The target, an AcrR-family DNA-binding transcriptional regulator from Actinomycetes: MSAVKSRREQYSDATRAALIDAATKRFATDGFTATGLEDIATDIQATRGAVYHHFSNKKALFEAVLHELESESTKRVEAAYTAAADPWSGAIAALDAYLDFCLDPVYSRVAWREGPIALGWASWLALEQEHAYGVIETILRALVDRGLLGPVPLATTTRVIFSVIGAAGVGLAEADAAEQPRLRAEYGEVMLRMITGLRPG

The starting design, a 78-residue minibinder: SEAMAKFFEEKEEEANELLQQLVANRGGDPAKHKELSDKIKATLEEVAKEFKENGATLEQLEIFGFMYFFLNREIAKP

Here is the predicted structure of the unmutated complex.
């Protein structure tokens, strides 16, 4: 393997990235069902053949879009956790970063409205869990190890917390722009109270 | 059981198809919205009944929970 990518590989990587970017905008604006691969190809001045070189179908392209958005969500959550002065403040900052990202209209539309339509329920949920479980479990383990939470069954608690933050994702994606600030604040308050309830006695 | 797994998989597919139709009818014929909504509610009720009578795995319950929230959200927005 070459230590440096060839010009053809660089071109192909750039085309793939451009397809994902254009698809993200289309899926967020028009939804999965209304978006065609030919429209996405036209958006970046590529042929239909170029699209099929990278993605076998629209579902595969949607999956790549969602992976990129969830990777960005994970990076923001991890950065907020790490930047905080201590693990407790870090957990609160991570929650806030997640809730703030749920207000992004692109992420909210794609992940919490279009996901099941595009991927089906089981595949969509598995993708969300793939990105979320590691982050949640890492934060919980750090809190328990430092005595900031009481001992909890880690795997079960991770699944419950995922379901709770997912409920916020669904709810915020539904909310009108006028309601979002209020609902975001309410979800943040409730979730803080819930996690505080897991503190030692 | 294998029978419950096949049942639930079929209902997942049915619910997703109805969801796609409901979304395609957004802002459209209110009679069609009601028809699709009634079918979705019936599908959800059928799954809930079978889970109560025959049990469900944790994974099935998780998927069903999100199905329930998503579909009821979409029904509420004619």

The site was mostly helical. It combined a hydrophobic stretch of the target (W112, P116, I117, W121, A122, W124 and L125) with nearby G166 and V170 and the charged residues R113, R159 and E174. The binder faced it with helices 1 and 3. Below, residues numbered above 100 belong to the target, and the rest belong to the binder unless stated otherwise. Every structure and binding outcome described here was computed rather than measured.

## Mutant 1: N16→Q + F70→M

In the starting design, N16 on helix 1 only grazed the target's P116, I117, G120 and W121. F70 on helix 3 nestled among W112, R113, P116, W121, W124 and V170.

Predicted binding was greatly improved, and this mutant became the working design. Q16 hydrogen-bonded to the I117 backbone and lay against G120, while nearby E12 gained hydrogen bonds to the backbone of W121 and A122. M70 kept only P116, W124 and V170. Glutamine's extra reach may have anchored helix 1, though neither change was tested alone.

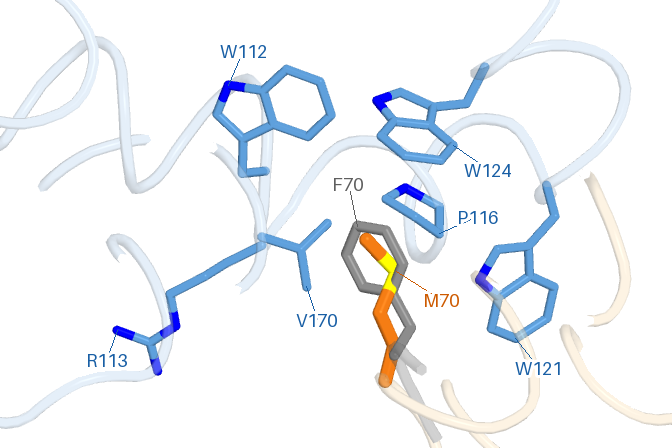
F70→M with the old side chain in gray, the new one in orange and target residues, including P116, W124 and V170, in blue. Throughout, dashed lines are the polar contacts of just the one model drawn; the discussion ignores those that don't recur across predictions.

## Mutant 2: E9→K + M70→Y

E9 on helix 1 had no lasting contact with the target, while M70 rested on P116, W124 and V170.

Predicted affinity rose, and both changes joined the working design. K9 stayed clear of the target too. Y70 lay against P116 and W121 and hydrogen-bonded to the R113 backbone. That made tyrosine the likelier contributor, offering a ring for the hydrophobic surface and a hydroxyl for the main chain beside it.

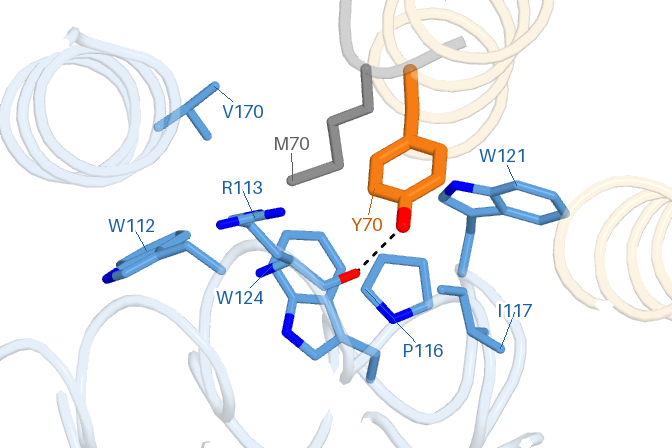
M70→Y among target residues including R113, P116 and W121.

## Mutant 3: K52→E + Y70→F

K52 sat on helix 2, off the interface. Y70 touched the target's P116 and W121 and bonded to the R113 backbone.

This mutant was predicted to bind more weakly and was set aside. E52 made no steady contact. F70 touched more residues than tyrosine had, adding W112, W124 and V170, but lacked the hydroxyl for the backbone bond. The wider contact apparently did not make up for that loss.

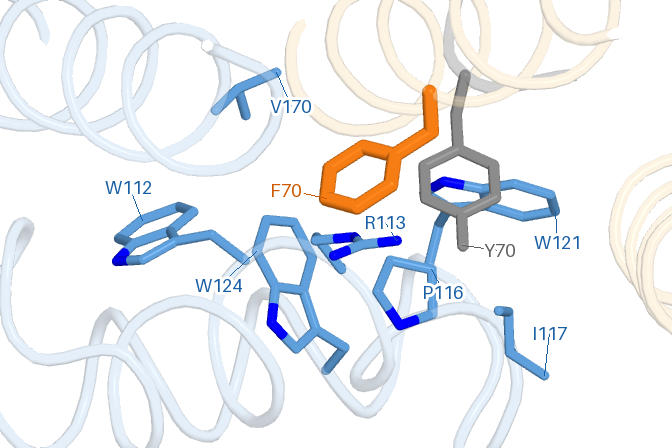
Y70→F beside target residues including W112, R113, W124 and V170.

## Mutant 4: I63→F + Y70→D

Both old residues met the target's W121 from helix 3. I63 also touched A122, and Y70 reached P116 and the R113 backbone.

Predicted affinity fell sharply, so the working design stood. F63 kept only W121. D70 hydrogen-bonded to W121 but gave up P116 and R113. A short, charged side chain is costly to strip of water and probably suited this hydrophobic patch poorly, although the bulkier F63 may have shared the blame.

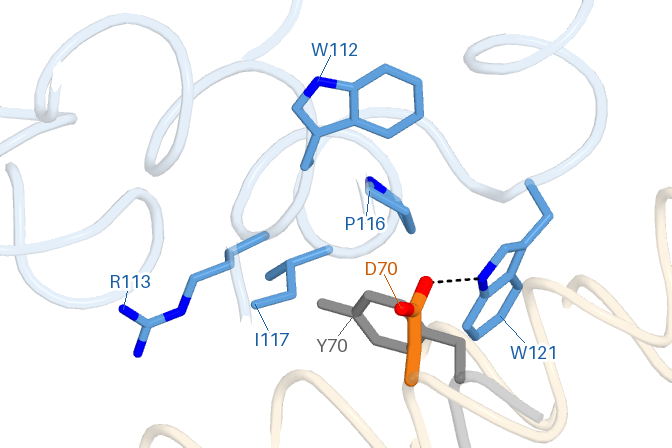
Y70→D with the target's W112, R113, P116, I117 and W121.

## Mutant 5: L71→W + R73→A

On helix 3, L71 leaned on the target's W121, and R73 just brushed V170 and E174.

Predicted binding was much weaker, and neither change was kept. A73 touched E174, but W71 found no stable partner, and Q16 lost a hydrogen bond to the A118 backbone. Tryptophan may have been too large for leucine's place beside W121, though the effect of removing arginine could not be separated out.

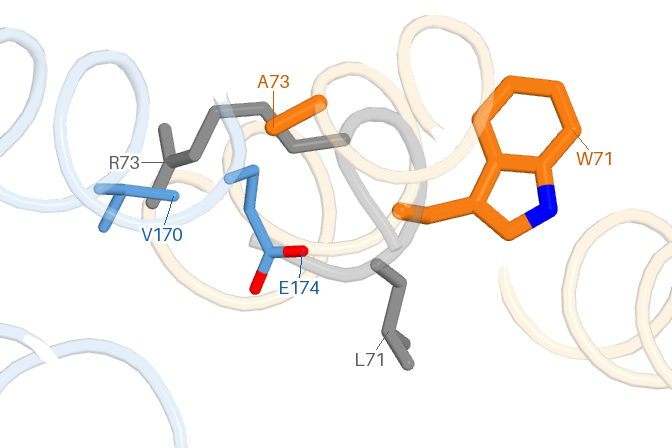
L71→W + R73→A with the target's V170 and E174, the old binder overlaid on the new pose.

## Mutant 6: A15→E + F66→G

A15 on helix 1 set its methyl group against the target's W121, and F66 on helix 3 contacted W124.

The pair greatly reduced predicted binding and was dropped. E15 had no steady contact, and G66 only skimmed W121. E12 and L19 also stopped packing against that tryptophan. Either change could have hurt: glutamate brought a charge to a hydrophobic contact, while glycine removed a ring and tends to destabilize helices.

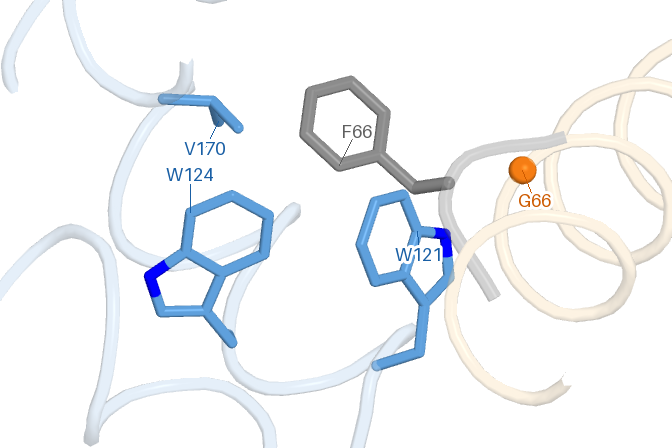
F66→G near the target's W121, W124 and V170.

## Mutant 7: E12→L + A15→W

E12 lay against the target's W121 and A122 and hydrogen-bonded to the backbone of both. One helical turn along, A15 touched W121.

Predicted affinity fell far below that of the working design. L12 still touched W121, but its side chain could not form hydrogen bonds, and W15 made only glancing contact despite its size. A plausible reading was that helix 1 had lost a polar anchor and gained bulk where there was little room.

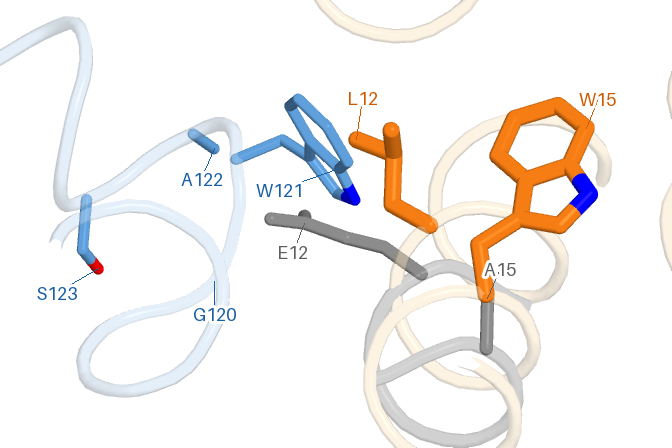
E12→L + A15→W beside the target's G120, W121, A122 and S123.

## Mutant 8: Q16→L + Y70→F

Both old side chains hydrogen-bonded to the target's main chain, Q16 at I117 and A118, and Y70 at R113.

The mutant was predicted to bind much more weakly and went no further. L16 rested on I117 and G120, and F70 on W112, P116, W121 and W124, but those hydrogen bonds were gone. The drop exceeded that of mutant 3, which also carried F70, suggesting that the glutamine amide mattered in its own right.

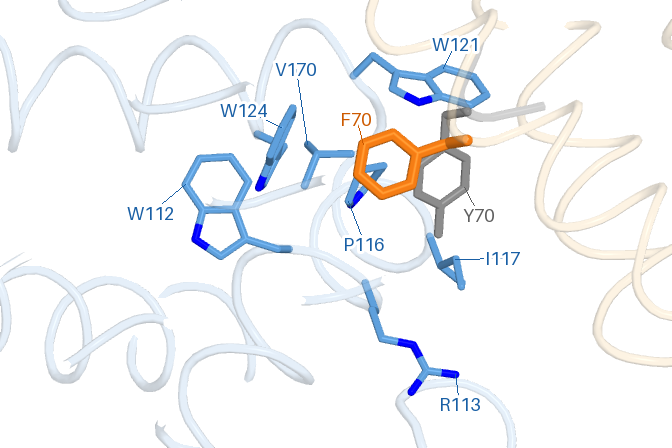
Y70→F among target residues including W112, P116, W121 and W124.

## Mutant 9: E12→Q + Q20→Y

On helix 1, E12 bonded to the target's backbone at W121 and A122, and Q20 did so at I117.

Predicted binding was strongly reduced, leaving the working design in place. Y20 preserved the I117 bond, but Q12 hardly reached W121 and A122, and Q16 lost its hold on A118 and G120. A carboxylate accepts hydrogen bonds from backbone NH groups more strongly than an amide does, which may explain the loss. The large Y20 could also have shifted the helix.

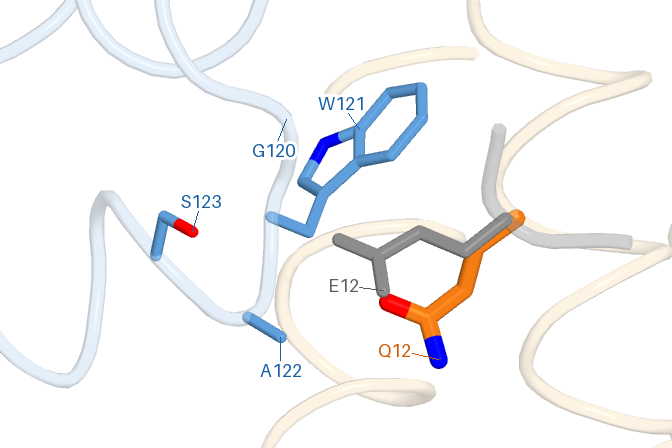
E12→Q next to target residues G120 through S123.

## Mutant 10: F66→L + L71→G

Each of these helix 3 residues met a target tryptophan: F66 touched W124, and L71 touched W121.

A steep fall in predicted affinity ruled this pair out. L66 contacted W121, W124 and L125, whereas G71 had no lasting contact. I63 came off W121, and Y70's hydrogen bond moved from the R113 backbone to that of W112. Since L66 stayed engaged, glycine was the likelier culprit, through lost packing or a looser helix.

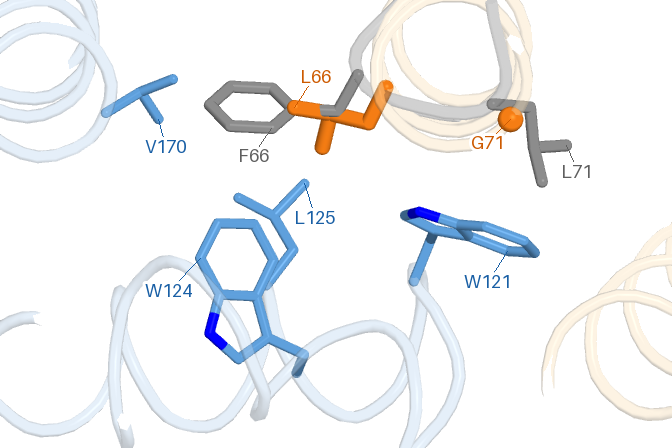
F66→L + L71→G with the target's W121, W124, L125 and V170.

## Mutant 11: E62→D + Y70→E

E62 on helix 3 formed a salt bridge with the target's R159. Y70 covered P116 and W121 while bonding to the R113 backbone.

Predicted binding was weaker, and the changes were discarded. The shorter D62 retained the salt bridge. E70 still touched P116 and W121 and hydrogen-bonded to the latter, but lost the R113 bond. As in mutant 4, an acid seemed a poor substitute for tyrosine.

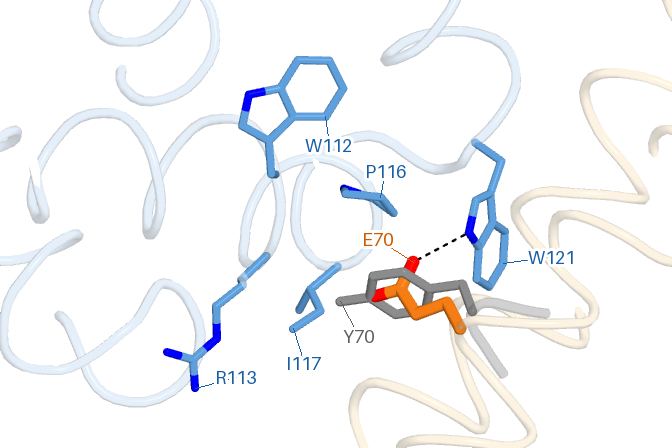
Y70→E with target residues including R113, P116 and W121.

## Mutant 12: F66→L + Y70→F

F66 rested on the target's W124, one turn from Y70 and its contacts with R113, P116 and W121.

Predicted binding was essentially unchanged, and the working design was retained. L66 touched W121, W124 and L125, and F70 touched P116, W121, W124 and V170. Because F70 had accompanied a loss in mutant 3, leucine's broader contact may have offset the missing hydroxyl. The result also pointed to G71 as the main problem in mutant 10.

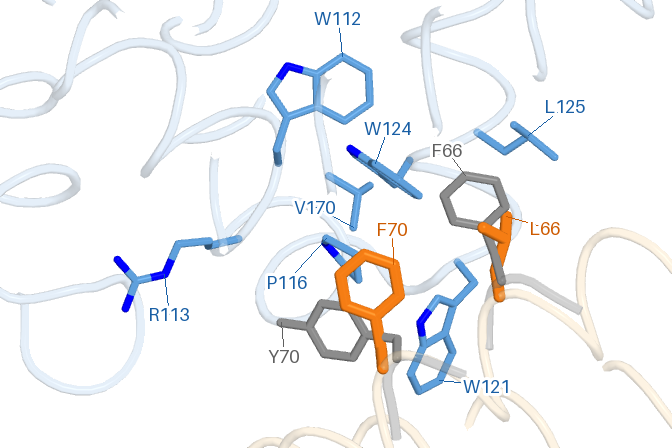
F66→L + Y70→F among target residues including P116, W121, W124 and L125.

## Mutant 13: M67→A + K77→R

M67 on helix 3 lay against the target's W121. K77, in the binder's tail, formed a salt bridge with E174 while sitting near the positive R113.

Predicted affinity fell, and neither change was carried forward. A67 still touched W121, though alanine offers less surface. R77 lost the salt bridge but remained near R113. Thinner packing, uncompensated repulsion or both could have been responsible.

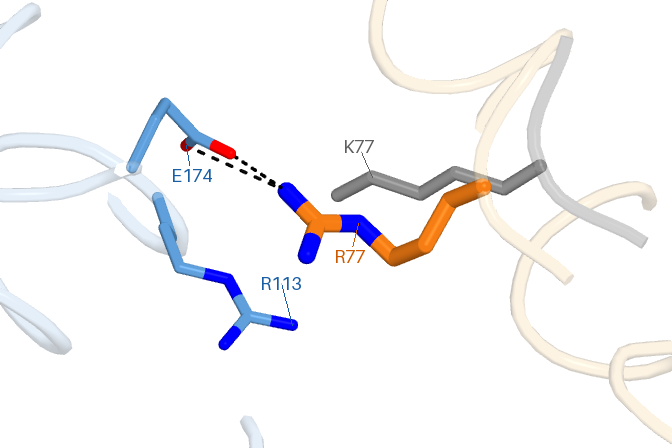
K77→R with the target's R113 and E174.

## Mutant 14: E62→K + L71→F

E62 paired with the target's R159, and L71 sat against W121.

Predicted binding was far weaker than for the working design. K62 put a positive charge beside R159, and F71 failed to hold W121. Y70's backbone bond again moved from R113 to W112. Turning attraction into repulsion was probably costly, and F71 echoed W71 in suggesting that aromatic rings fitted that position poorly.

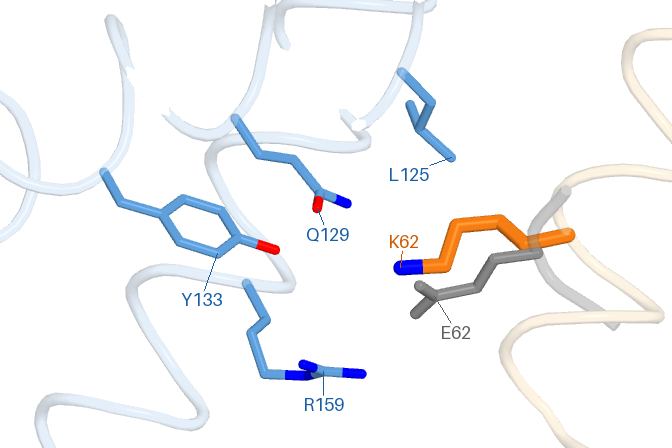
E62→K near the target's L125, Q129, Y133 and R159.

## Mutant 15: A15→M + Q20→L

A15 was tucked against the target's W121, and Q20 hydrogen-bonded to the I117 backbone.

These changes cut predicted affinity sharply and were not adopted. M15 and L20 made only faint contact with W121 and I117, respectively. Besides the bond at position 20, E12's bond to W121 and Q16's bond to A118 disappeared. Added bulk at 15, the missing amide at 20 or both seemed to have unsettled helix 1.

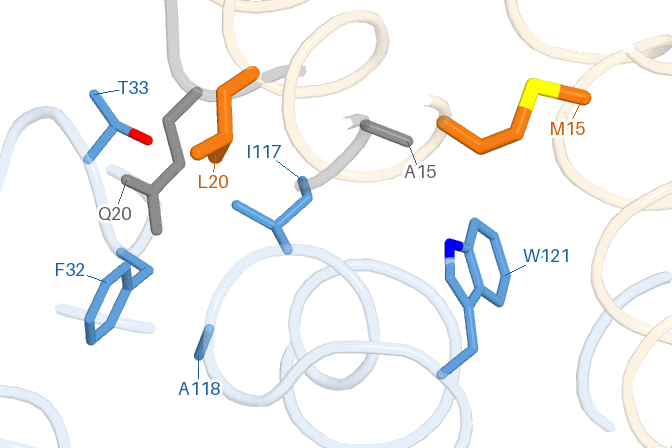
A15→M + Q20→L with the target's F32, T33, I117, A118 and W121.

## Mutant 16: E12→D + F66→W

E12 held the target's backbone at W121 and A122, while F66 leaned on W124.

The mutant was predicted to bind more tightly and became the working design. D12 kept both backbone hydrogen bonds with a shorter acidic side chain. W66 retained W124 and added W112, L125 and G166. Its larger ring system probably filled this hydrophobic region more completely, although aspartate may have helped as well.

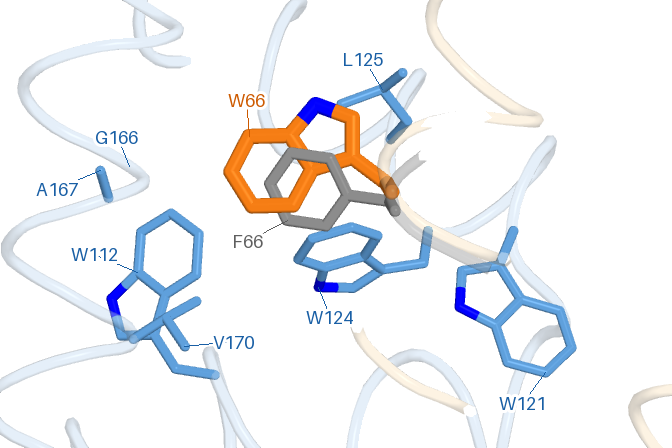
F66→W among target residues including W112, W124, L125 and G166.

## What the predictions favor

The best design overall was mutant 16: SEAMAKFFKEKDEEAQELLQQLVANRGGDPAKHKELSDKIKATLEEVAKEFKENGATLEQLEIFGWMYFYLNREIAKP

It carried E9→K + E12→D + N16→Q + F66→W + F70→Y, and its predicted binding was much stronger than that of the starting design.

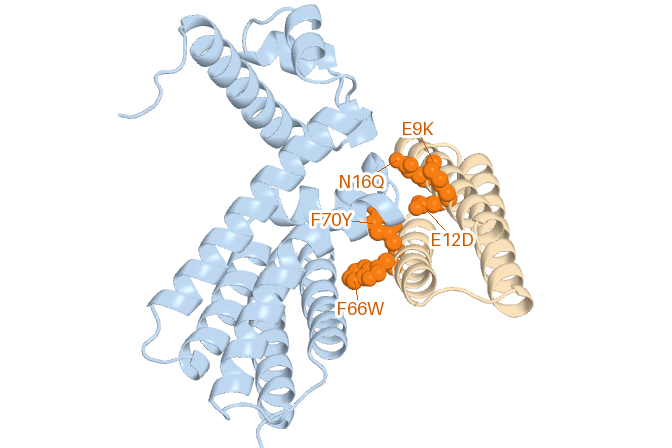
The final complex, with the target in pale blue, the binder in pale orange and side chains that differ from the start as orange spheres.

The predictions favored a binder that surrounded the target's W121 with hydrophobic side chains and hydrogen-bonded to the backbone nearby. Because changes came in pairs, the preferences at single positions remain inferences. On helix 1, they were an acid at 12, glutamines at 16 and 20 for the I117 and A118 backbone, and a small alanine at 15, with L19 and V23 covering I117.

On helix 3, the favored design used tryptophan at 66 to span W112, W124 and L125, and tyrosine at 70 to combine packing with a bond to the R113 backbone. I63, M67 and L71 enclosed W121, while E62 and K77 supplied opposite charges for the target's R159 and E174.

The changes to avoid, by these predictions, were hydrophobic replacements for helix 1's hydrogen-bonding residues, larger side chains at 15, aromatic rings at 63 or 71, glycine at 66 or 71, an acid at 70, and a positive charge facing the target's R159.